# Designing a minibinder against a CpXC domain-containing protein

The target is a CpXC domain-containing protein from Bacteroidota.

Target sequence: MKNNYLCPKCRAELKIKDYIIFSAETEKGIKGIILLSPKLGDYTIIHDDNFKYEEGEHIDFFCPVCRSSLAIPEVNKDLAEVIMIDEKNVEYKIVFSEIAGKKCTIKIKDQNIIEAFGEDADEYQNFWGVGPRY

Starting binder sequence: QKLIEKVRNMVLKKVKEEFEEYGEEFLKNLARRINDVDWKSIDVKSFNLKSVEILIEKFKVMFSNGRVELVSKEEIDSAFRTANKVAKLEQ

Modelled complex:
Amino acid sequence: MKNNYLCPKCRAELKIKDYIIFSAETEKGIKGIILLSPKLGDYTIIHDDNFKYEEGEHIDFFCPVCRSSLAIPEVNKDLAEVIMIDEKNVEYKIVFSEIAGKKCTIKIKDQNIIEAFGEDADEYQNFWGVGPRY
Amino acid sequence: QKLIEKVRNMVLKKVKEEFEEYGEEFLKNLARRINDVDWKSIDVKSFNLKSVEILIEKFKVMFSNGRVELVSKEEIDSAFRTANKVAKLEQ
């Protein structure tokens, strides 16, 4: 896999081998490291057993380097973003759900949705406007 | 306790090797943080060389700006525990 992932604020590289590393905090204030898959549409999550949360809980995601929130509440309060650079050095915005158990990944280029992944993606496709917008 | 010392020393040795260019103050500060890890929460029996490699790759990201003080104790402890999980998955 040749895609790389960057923090939108500090542009630190967040990919380690087969995982993207984030700092995270549960609604209860439990802090830790969470690892997500760099493969779009793969919702594998690795976190330690002490990082306990319930399905449906909002998990806050942060850059593990600069500590900035990755949330995009101006778009949707339940969404976060990272930058992805593909093997041809094209930059995309990758938007994902901060809600535990939601399977939604949206790949964006120049404010246009290029691809959407996951069974929950349809509920987020209209946050840029009225319903028939694709 | 003997396993804890073994694992801690494995990590400290690798840190010294991989972060030498960050300087002595960085190494001293990171070593202090590693000594302060919640070792009781770490499954040291399963923490092998692969676990150390994965942990070091996490540290390369987490400390990429050279500022050890910015990373919380909870994040460092969590980095150790998740390194074990990744290593077990890749066996």
């Amino acid at each position: 896999m040749k895609n790389n992932y960057l923090c939108p604020k500090c542009r630190a590289e967040l990919k380690i081998k087969d995982y993207i590393i984030f700092s995270a905090e549960t609604e209860k204030g439990i802090k830790g490291i969470i690892l997500l898959s760099p493969k779009l549409g793969d919702y594998t999550i690795i976190h330690d057993d002490n990082f306990k949360y319930e399905e449906g809980e909002h998990i806050d995601f942060f850059c593990p380097v600069c500590r900035s929130s990755l949330a995009i509440p101006e778009v949707n309060k339940d969404l976060a973003e990272v930058i992805m650079i593909d093997e041809k050095n094209v930059e995309y915005k990758i938007v994902f759900s901060e809600i535990a158990g939601k399977k939604c990944t949206i790949k964006i280029k120049d404010q246009n949705i290029i691809e959407a992944f996951g069974e929950d993606a349809d509920e987020y496709q209209n946050f840029w406007g009225v319903g028939p917008r694709y | 306790q003997k396993l804890i010392e073994k694992v801690r020393n494995m990590v400290l040795k690798k840190v010294k090797e991989e972060f030498e260019e960050y300087g002595e103050e960085f190494l001293k500060n990171l070593a202090r943080r590693i000594n302060d890890v919640d070792w009781k929460s770490i499954d040291v029996k399963s923490f092998n060389l692969k676990s150390v490699e994965i942990l070091i790759e996490k540290f390369k990201v987490m400390f990429s700006n050279g500022r050890v003080e910015l990373v919380s104790k909870e994040e460092i402890d969590s980095a150790f525990r998740t390194a074990n999980k990744v290593a077990k998955l890749e066996q």

All structures and binding effects here are model predictions, and experiments might show something different.

## 1. Positions 36 and 45

The first candidate puts asparagine in place of the binder's Asp36, in helix 2, and glutamate in place of its Lys45, in a loop. Neither original residue touches the target steadily. Does this pair tend to improve or spoil binding?

Prediction: It tends to improve it.

The new residues make no steady contact either, and the binder's Val61 loses touch with target Ile16. The contacts do not explain the gain, and neither edit can be credited alone. Both carry forward into the baseline, the best design so far.

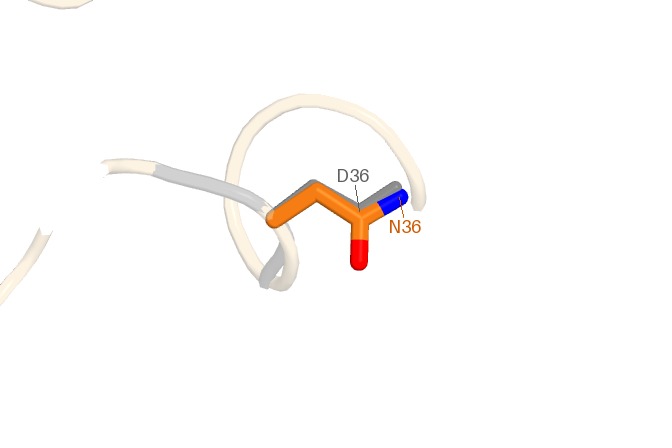
Asparagine in place of Asp36, with no target residue near enough to draw; close-ups show old side chains in gray, new ones in orange and target residues in blue. Only one of the repeated predictions is pictured each time, with dashes for its possible hydrogen bonds; the text follows the consensus of the predictions, so the two can differ.

## 2. Position 82

Next comes valine in place of Thr82, which sits in the binder's helix 4 against target His47 and Asp48. Should this candidate bind worse than the baseline?

Prediction: No, it should bind better.

Valine keeps both contacts and adds target Leu35. Exchanging a hydroxyl for a methyl preserves the branched shape and probably suits that nonpolar neighbour. Other contacts shift too: the binder's Glu57 gains a salt bridge with target Lys17, and its Val61 regains target Ile16. Val82 joins the baseline.

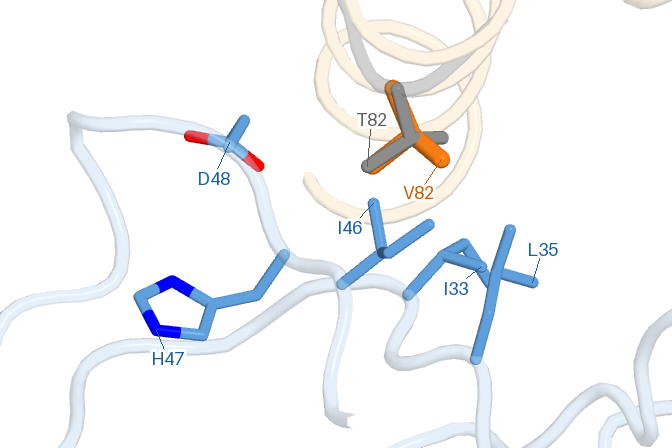
Valine in place of Thr82, with target Ile33, Leu35, Ile46, His47 and Asp48.

## 3. Positions 81 and 86

Helix 4 now takes lysine in place of Arg81 and asparagine in place of Val86. The arginine forms a salt bridge with target Asp48 and touches Asn50, while the valine rests on target Tyr19 and Ile46. Will binding strengthen or weaken?

Prediction: It weakens greatly.

The model cannot place this binder with confidence, so its contacts are unknown. Lysine keeps the charge but offers fewer hydrogen bonds, and asparagine brings a polar amide to a hydrophobic patch. Either could be responsible, and neither is kept.

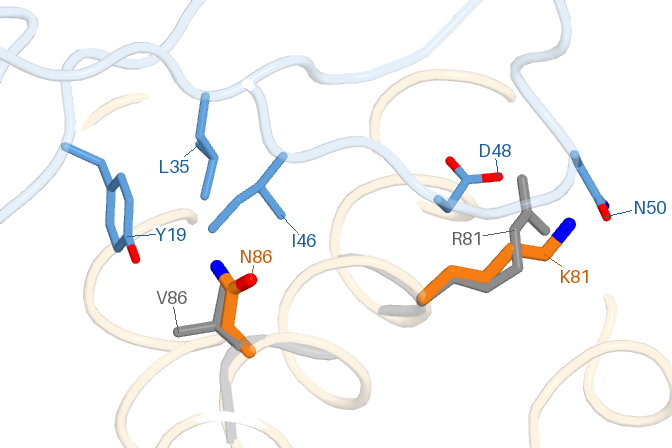
Lysine in place of Arg81 and asparagine in place of Val86, laid onto the baseline's pose, with target Tyr19, Leu35, Ile46, Asp48 and Asn50.

## 4. Position 5

This candidate has threonine in place of Glu5, a helix 1 residue with no lasting target contact. Does it retain less affinity than the baseline?

Prediction: No, it retains about the same.

Threonine also stays clear of the target, which is probably why losing the charge matters little. The baseline stands.

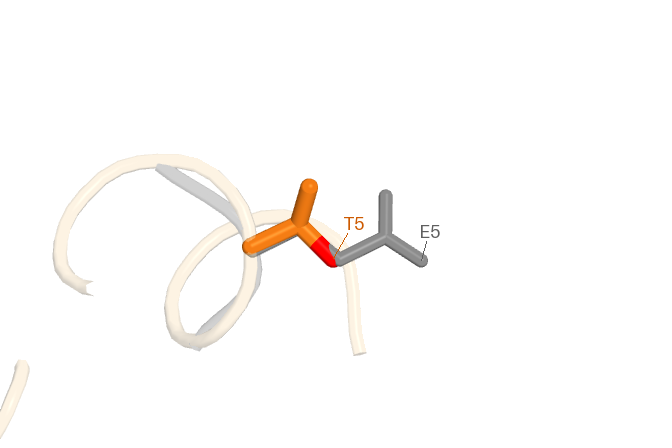
Threonine in place of Glu5, with no target residue close enough to appear.

## 5. Position 41

Consider threonine in place of Ser41, a binder loop residue that only grazes target Asn50. Gain, loss or wash?

Prediction: A wash.

Threonine brushes Asn50 just as lightly. Its extra methyl apparently finds little to pack against, and Ser41 stays.

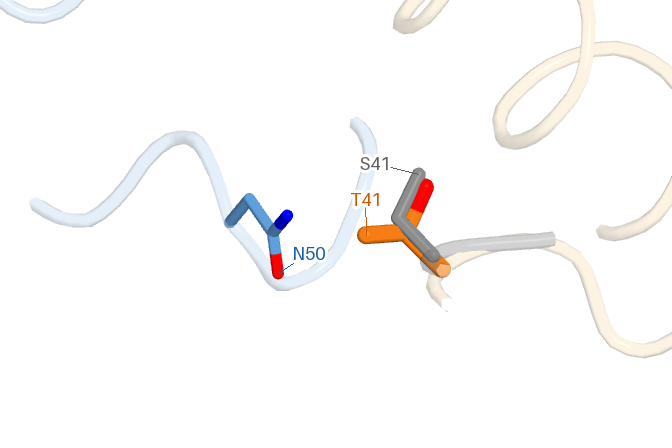
Threonine in place of Ser41, beside target Asn50.

## 6. Position 57

In the binder's helix 3, Glu57 lies against target Ile16 and Lys17, forming a salt bridge with the lysine. Does tyrosine in place of Glu57 tend to improve or spoil binding?

Prediction: It tends to spoil it.

Tyrosine touches both residues, but a neutral ring cannot make the salt bridge. The binder's Leu70 also loses its backbone hydrogen bond to target Arg67. Packing alone seems a poor substitute for charge pairing here, so Glu57 remains.

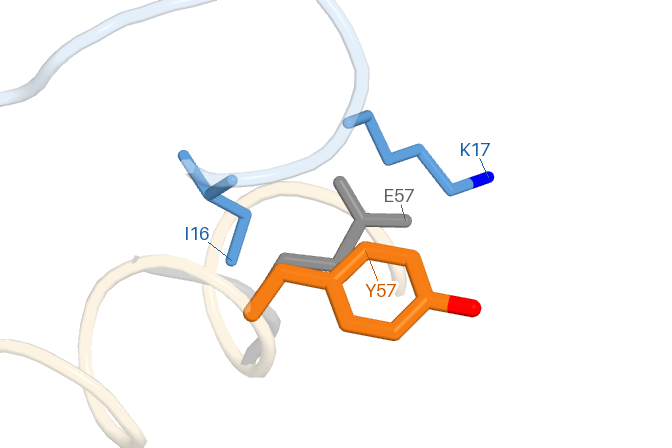
Tyrosine in place of Glu57, with target Ile16 and Lys17.

## 7. Position 78

Ser78, in the binder's helix 4, nestles against target Gly32 and Ile33, hydrogen bonding to the Ile33 backbone and to Asp48. With tyrosine in place of Ser78, should the candidate bind worse than the baseline?

Prediction: Yes, far worse.

No reliable bound arrangement emerges. Tyrosine has a hydroxyl too, but carries it beyond a large ring that probably cannot fit so close to the target's backbone. Serine stays.

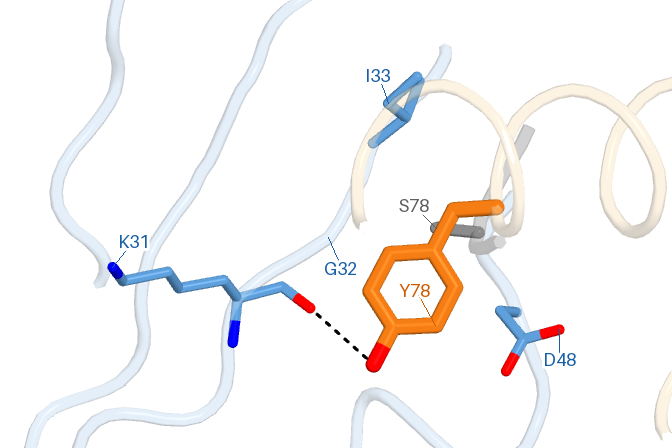
Tyrosine in place of Ser78, with target Lys31, Gly32, Ile33 and Asp48.

## 8. Positions 3 and 40

Take tyrosine in place of Leu3, in helix 1, together with glutamate in place of Lys40, in a loop. Neither binder position has a steady partner on the target. Does binding strengthen or weaken?

Prediction: Neither; it stays about the same.

The replacements form no lasting contacts, so the added ring and reversed charge seem to lie too far from the interface to matter. The baseline is unchanged.

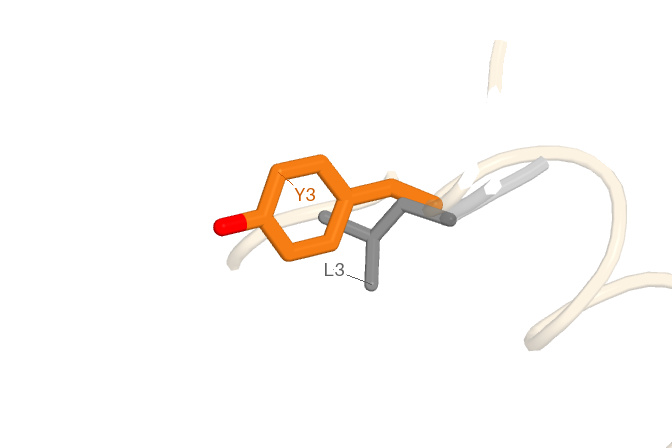
Tyrosine in place of Leu3, with no target residue within drawing range.

## 9. Positions 57 and 70

Here the binder has phenylalanine in place of Glu57 and asparagine in place of Leu70. The glutamate touches target Ile16 and pairs with Lys17; the leucine, in a loop, makes a backbone hydrogen bond to target Arg67. Does this candidate retain less affinity than the baseline?

Prediction: Yes, it retains much less.

Asn70 preserves the backbone bond, but Phe57 reaches only Ile16. The binder's Lys50 now sits near the like charge of target Lys17, and its Lys58 loses target Leu35. The missing salt bridge plausibly contributes, as with tyrosine, though Asn70 may share the blame. Both edits are dropped.

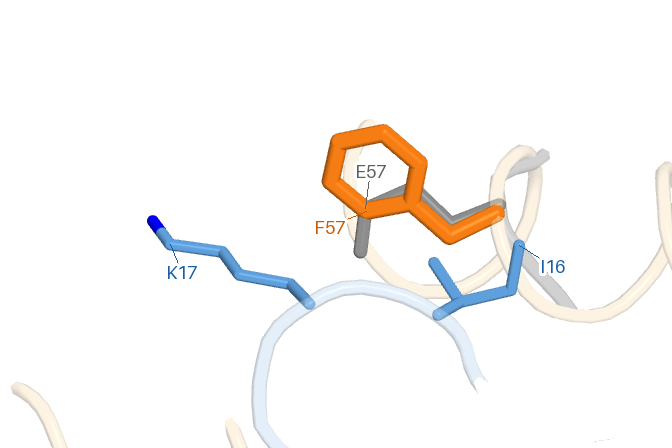
Phenylalanine in place of Glu57, with target Ile16 and Lys17.

## 10. Positions 74 and 81

Helix 4 receives asparagine in place of Glu74, which rests on target Lys31, and asparagine in place of Arg81, which contacts target Asn50 and pairs with Asp48. Is this a gain, a loss or a wash?

Prediction: A loss.

Asn74 still meets Lys31. Asn81 touches Asp48 but has no charge to pair with it and no longer reaches Asn50. That makes position 81 the likelier cause, although this candidate cannot separate the edits. Neither carries forward.

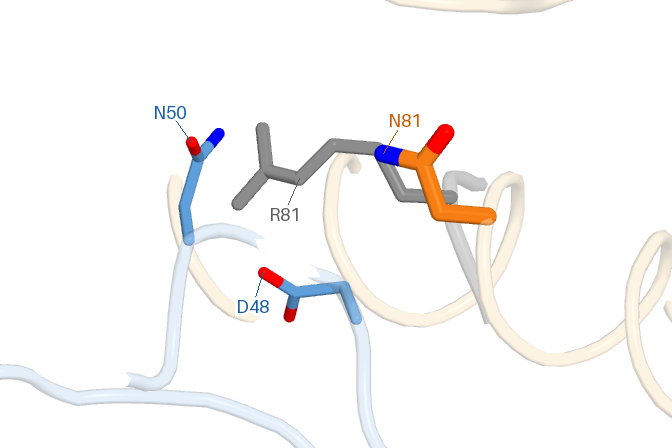
Asparagine in place of Arg81, with target Asp48 and Asn50.

## 11. Position 57

Now try aspartate in place of Glu57, the binder's partner for target Ile16 and Lys17. Does it tend to improve or spoil binding?

Prediction: It seems to do neither.

Although one carbon shorter, aspartate keeps both contacts and the salt bridge. Set beside the aromatic replacements, this suggests that negative charge matters more than exact length. With nothing gained, the baseline keeps glutamate.

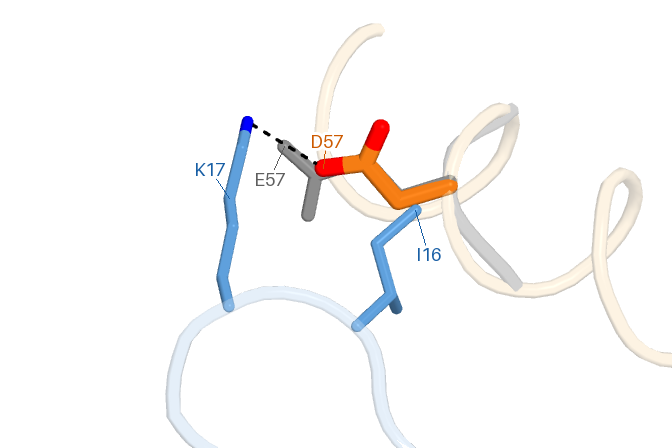
Aspartate in place of Glu57, with target Ile16 and Lys17.

## 12. Position 78

The edit is threonine in place of Ser78, which lies against target Gly32 and hydrogen bonds to Asp48 and the Ile33 backbone. Should we expect worse binding than the baseline's?

Prediction: Yes, much worse.

Threonine touches Ile33 and Asp48 but loses both hydrogen bonds and the Gly32 contact. The binder's Glu74 and Arg81 also let go of target Lys31 and Asn50, respectively. Even one extra methyl appears to crowd this site and misalign the hydroxyl, consistent with the tyrosine result. Ser78 is retained.

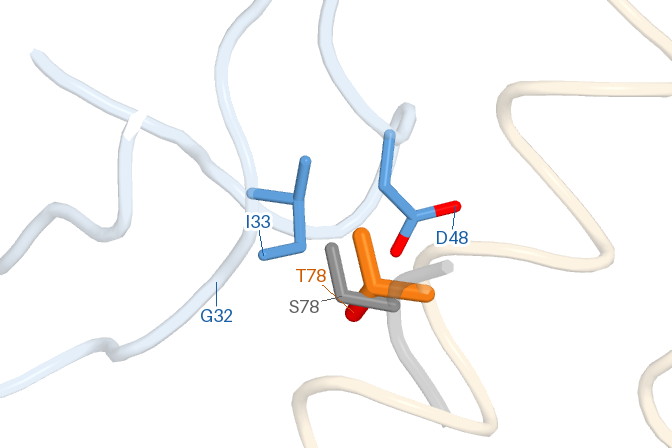
Threonine in place of Ser78, with target Gly32, Ile33 and Asp48.

## 13. Position 41

Suppose the binder has aspartate in place of Ser41, the loop residue that skims target Asn50. Is binding stronger or weaker?

Prediction: Neither; it is about the same.

Aspartate makes the same glancing contact. This position seems too peripheral for either a methyl or a charge to count, and the baseline holds.

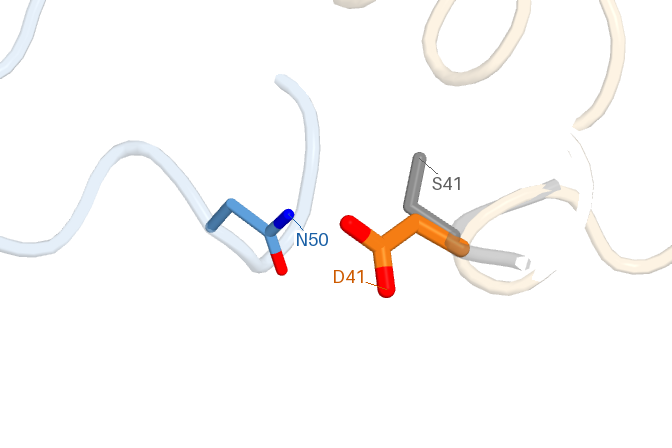
Aspartate in place of Ser41, near target Asn50.

## 14. Position 57

This candidate puts glycine in place of Glu57, removing the side chain that meets target Ile16 and Lys17. Does it hold less affinity than the baseline?

Prediction: Yes, it holds less.

Glycine scarcely reaches Ile16, and the salt bridge disappears. The binder's Leu70 and Glu74 lose their contacts with target Arg67 and Lys31, and extra packing by its Lys58 and Met62 apparently cannot compensate. Lost charge again fits the result, and glycine may also loosen helix 3. The edit is set aside.

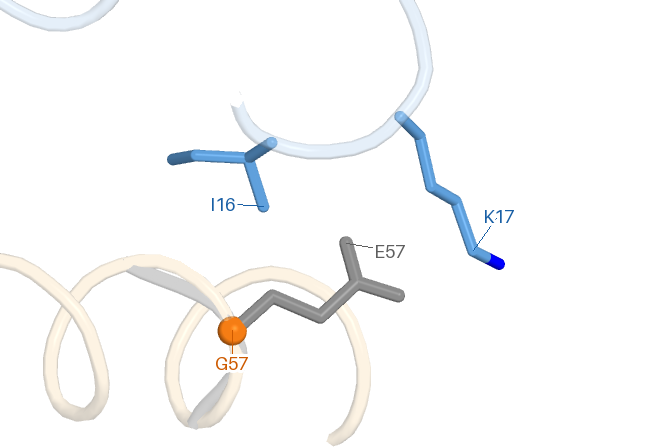
Glycine in place of Glu57, with target Ile16 and Lys17.

## 15. Position 74

What about glutamine in place of Glu74, the binder residue that leans on target Lys31: gain, loss or wash?

Prediction: A wash.

Glutamine maintains the contact without the charge. Glu74 makes no salt bridge in the modelled baseline, so there is probably little charge pairing to lose. The baseline stays as it is.

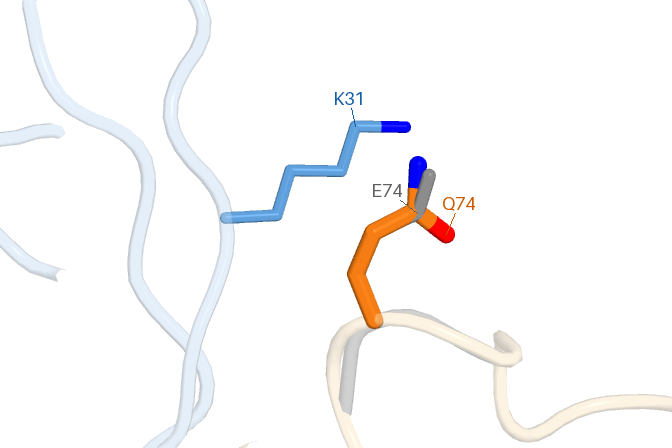
Glutamine in place of Glu74, beside target Lys31.

## 16. Position 74

Next is alanine in place of Glu74, leaving only a methyl where glutamate meets target Lys31. Does that tend to improve or spoil binding?

Prediction: It appears to do neither.

Alanine still touches Lys31, suggesting that neither length nor charge is needed. This strengthens the suspicion that position 81 drives the loss in candidate 10. The baseline keeps Glu74.

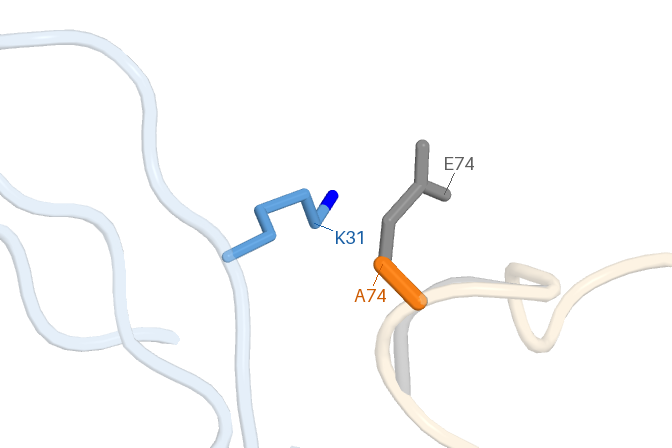
Alanine in place of Glu74, beside target Lys31.

## 17. Position 81

Consider proline in place of Arg81, the helix 4 residue that touches target Asn50 and forms a salt bridge with Asp48. Should it bind worse than the baseline?

Prediction: Yes, it should bind worse.

Proline touches Asp48 but gives up the salt bridge and Asn50. The binder's Ser78 and Val82 lose interactions with target Asp48 as well. Beyond removing the charge, proline lacks a backbone NH and may distort the helix. Arg81 stays.

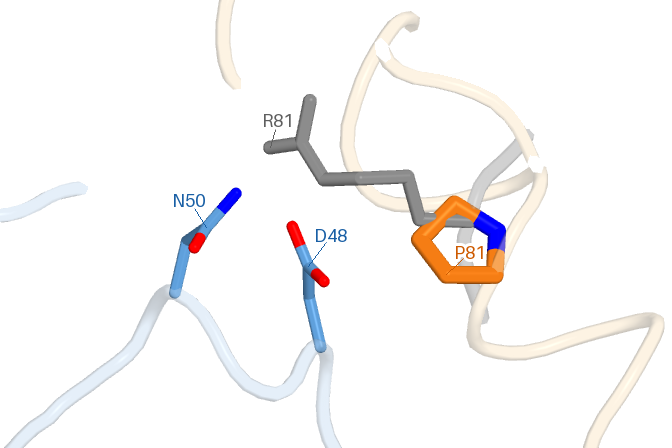
Proline in place of Arg81, with target Asp48 and Asn50.

## What this target wants from a binder

The best design overall is candidate 2, carrying Asn36, Glu45 and Val82. It has a confidently modelled interface and is predicted to bind far better than the starting design.

Final binder sequence: QKLIEKVRNMVLKKVKEEFEEYGEEFLKNLARRINNVDWKSIDVESFNLKSVEILIEKFKVMFSNGRVELVSKEEIDSAFRVANKVAKLEQ

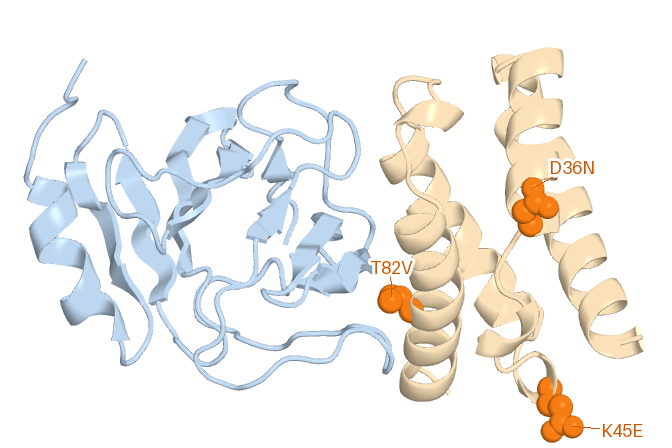
The final complex, with the target in pale blue, the binder in pale orange and the side chains that differ from the start as orange spheres.

Binder helices 3 and 4 carry the interface. The predictions favor serine at 78, small enough to hydrogen bond with target Ile33 and Asp48, and valine over threonine at 82, beside target Leu35. They favor an acidic residue at 57 for target Lys17, and arginine at 81 for target Asp48.

In the model, binder Lys58, Val61 and Met62 cover a hydrophobic surface formed by target Leu14, Ile16, Ile21, Ile33 and Leu35, while binder Val86 and Leu89 meet target Ile46. Binder Glu75 pairs with target Arg67, and binder Lys85 with target Asp49. None of these positions is edited alone, so their preferences are inferred from contacts.

Binder positions 5, 41 and 74 tolerate the replacements tried, as do 3 and 40 together. The predictions argue against enlarging Ser78, removing the negative charge at 57, putting proline at 81, or combining lysine at 81 with asparagine at 86.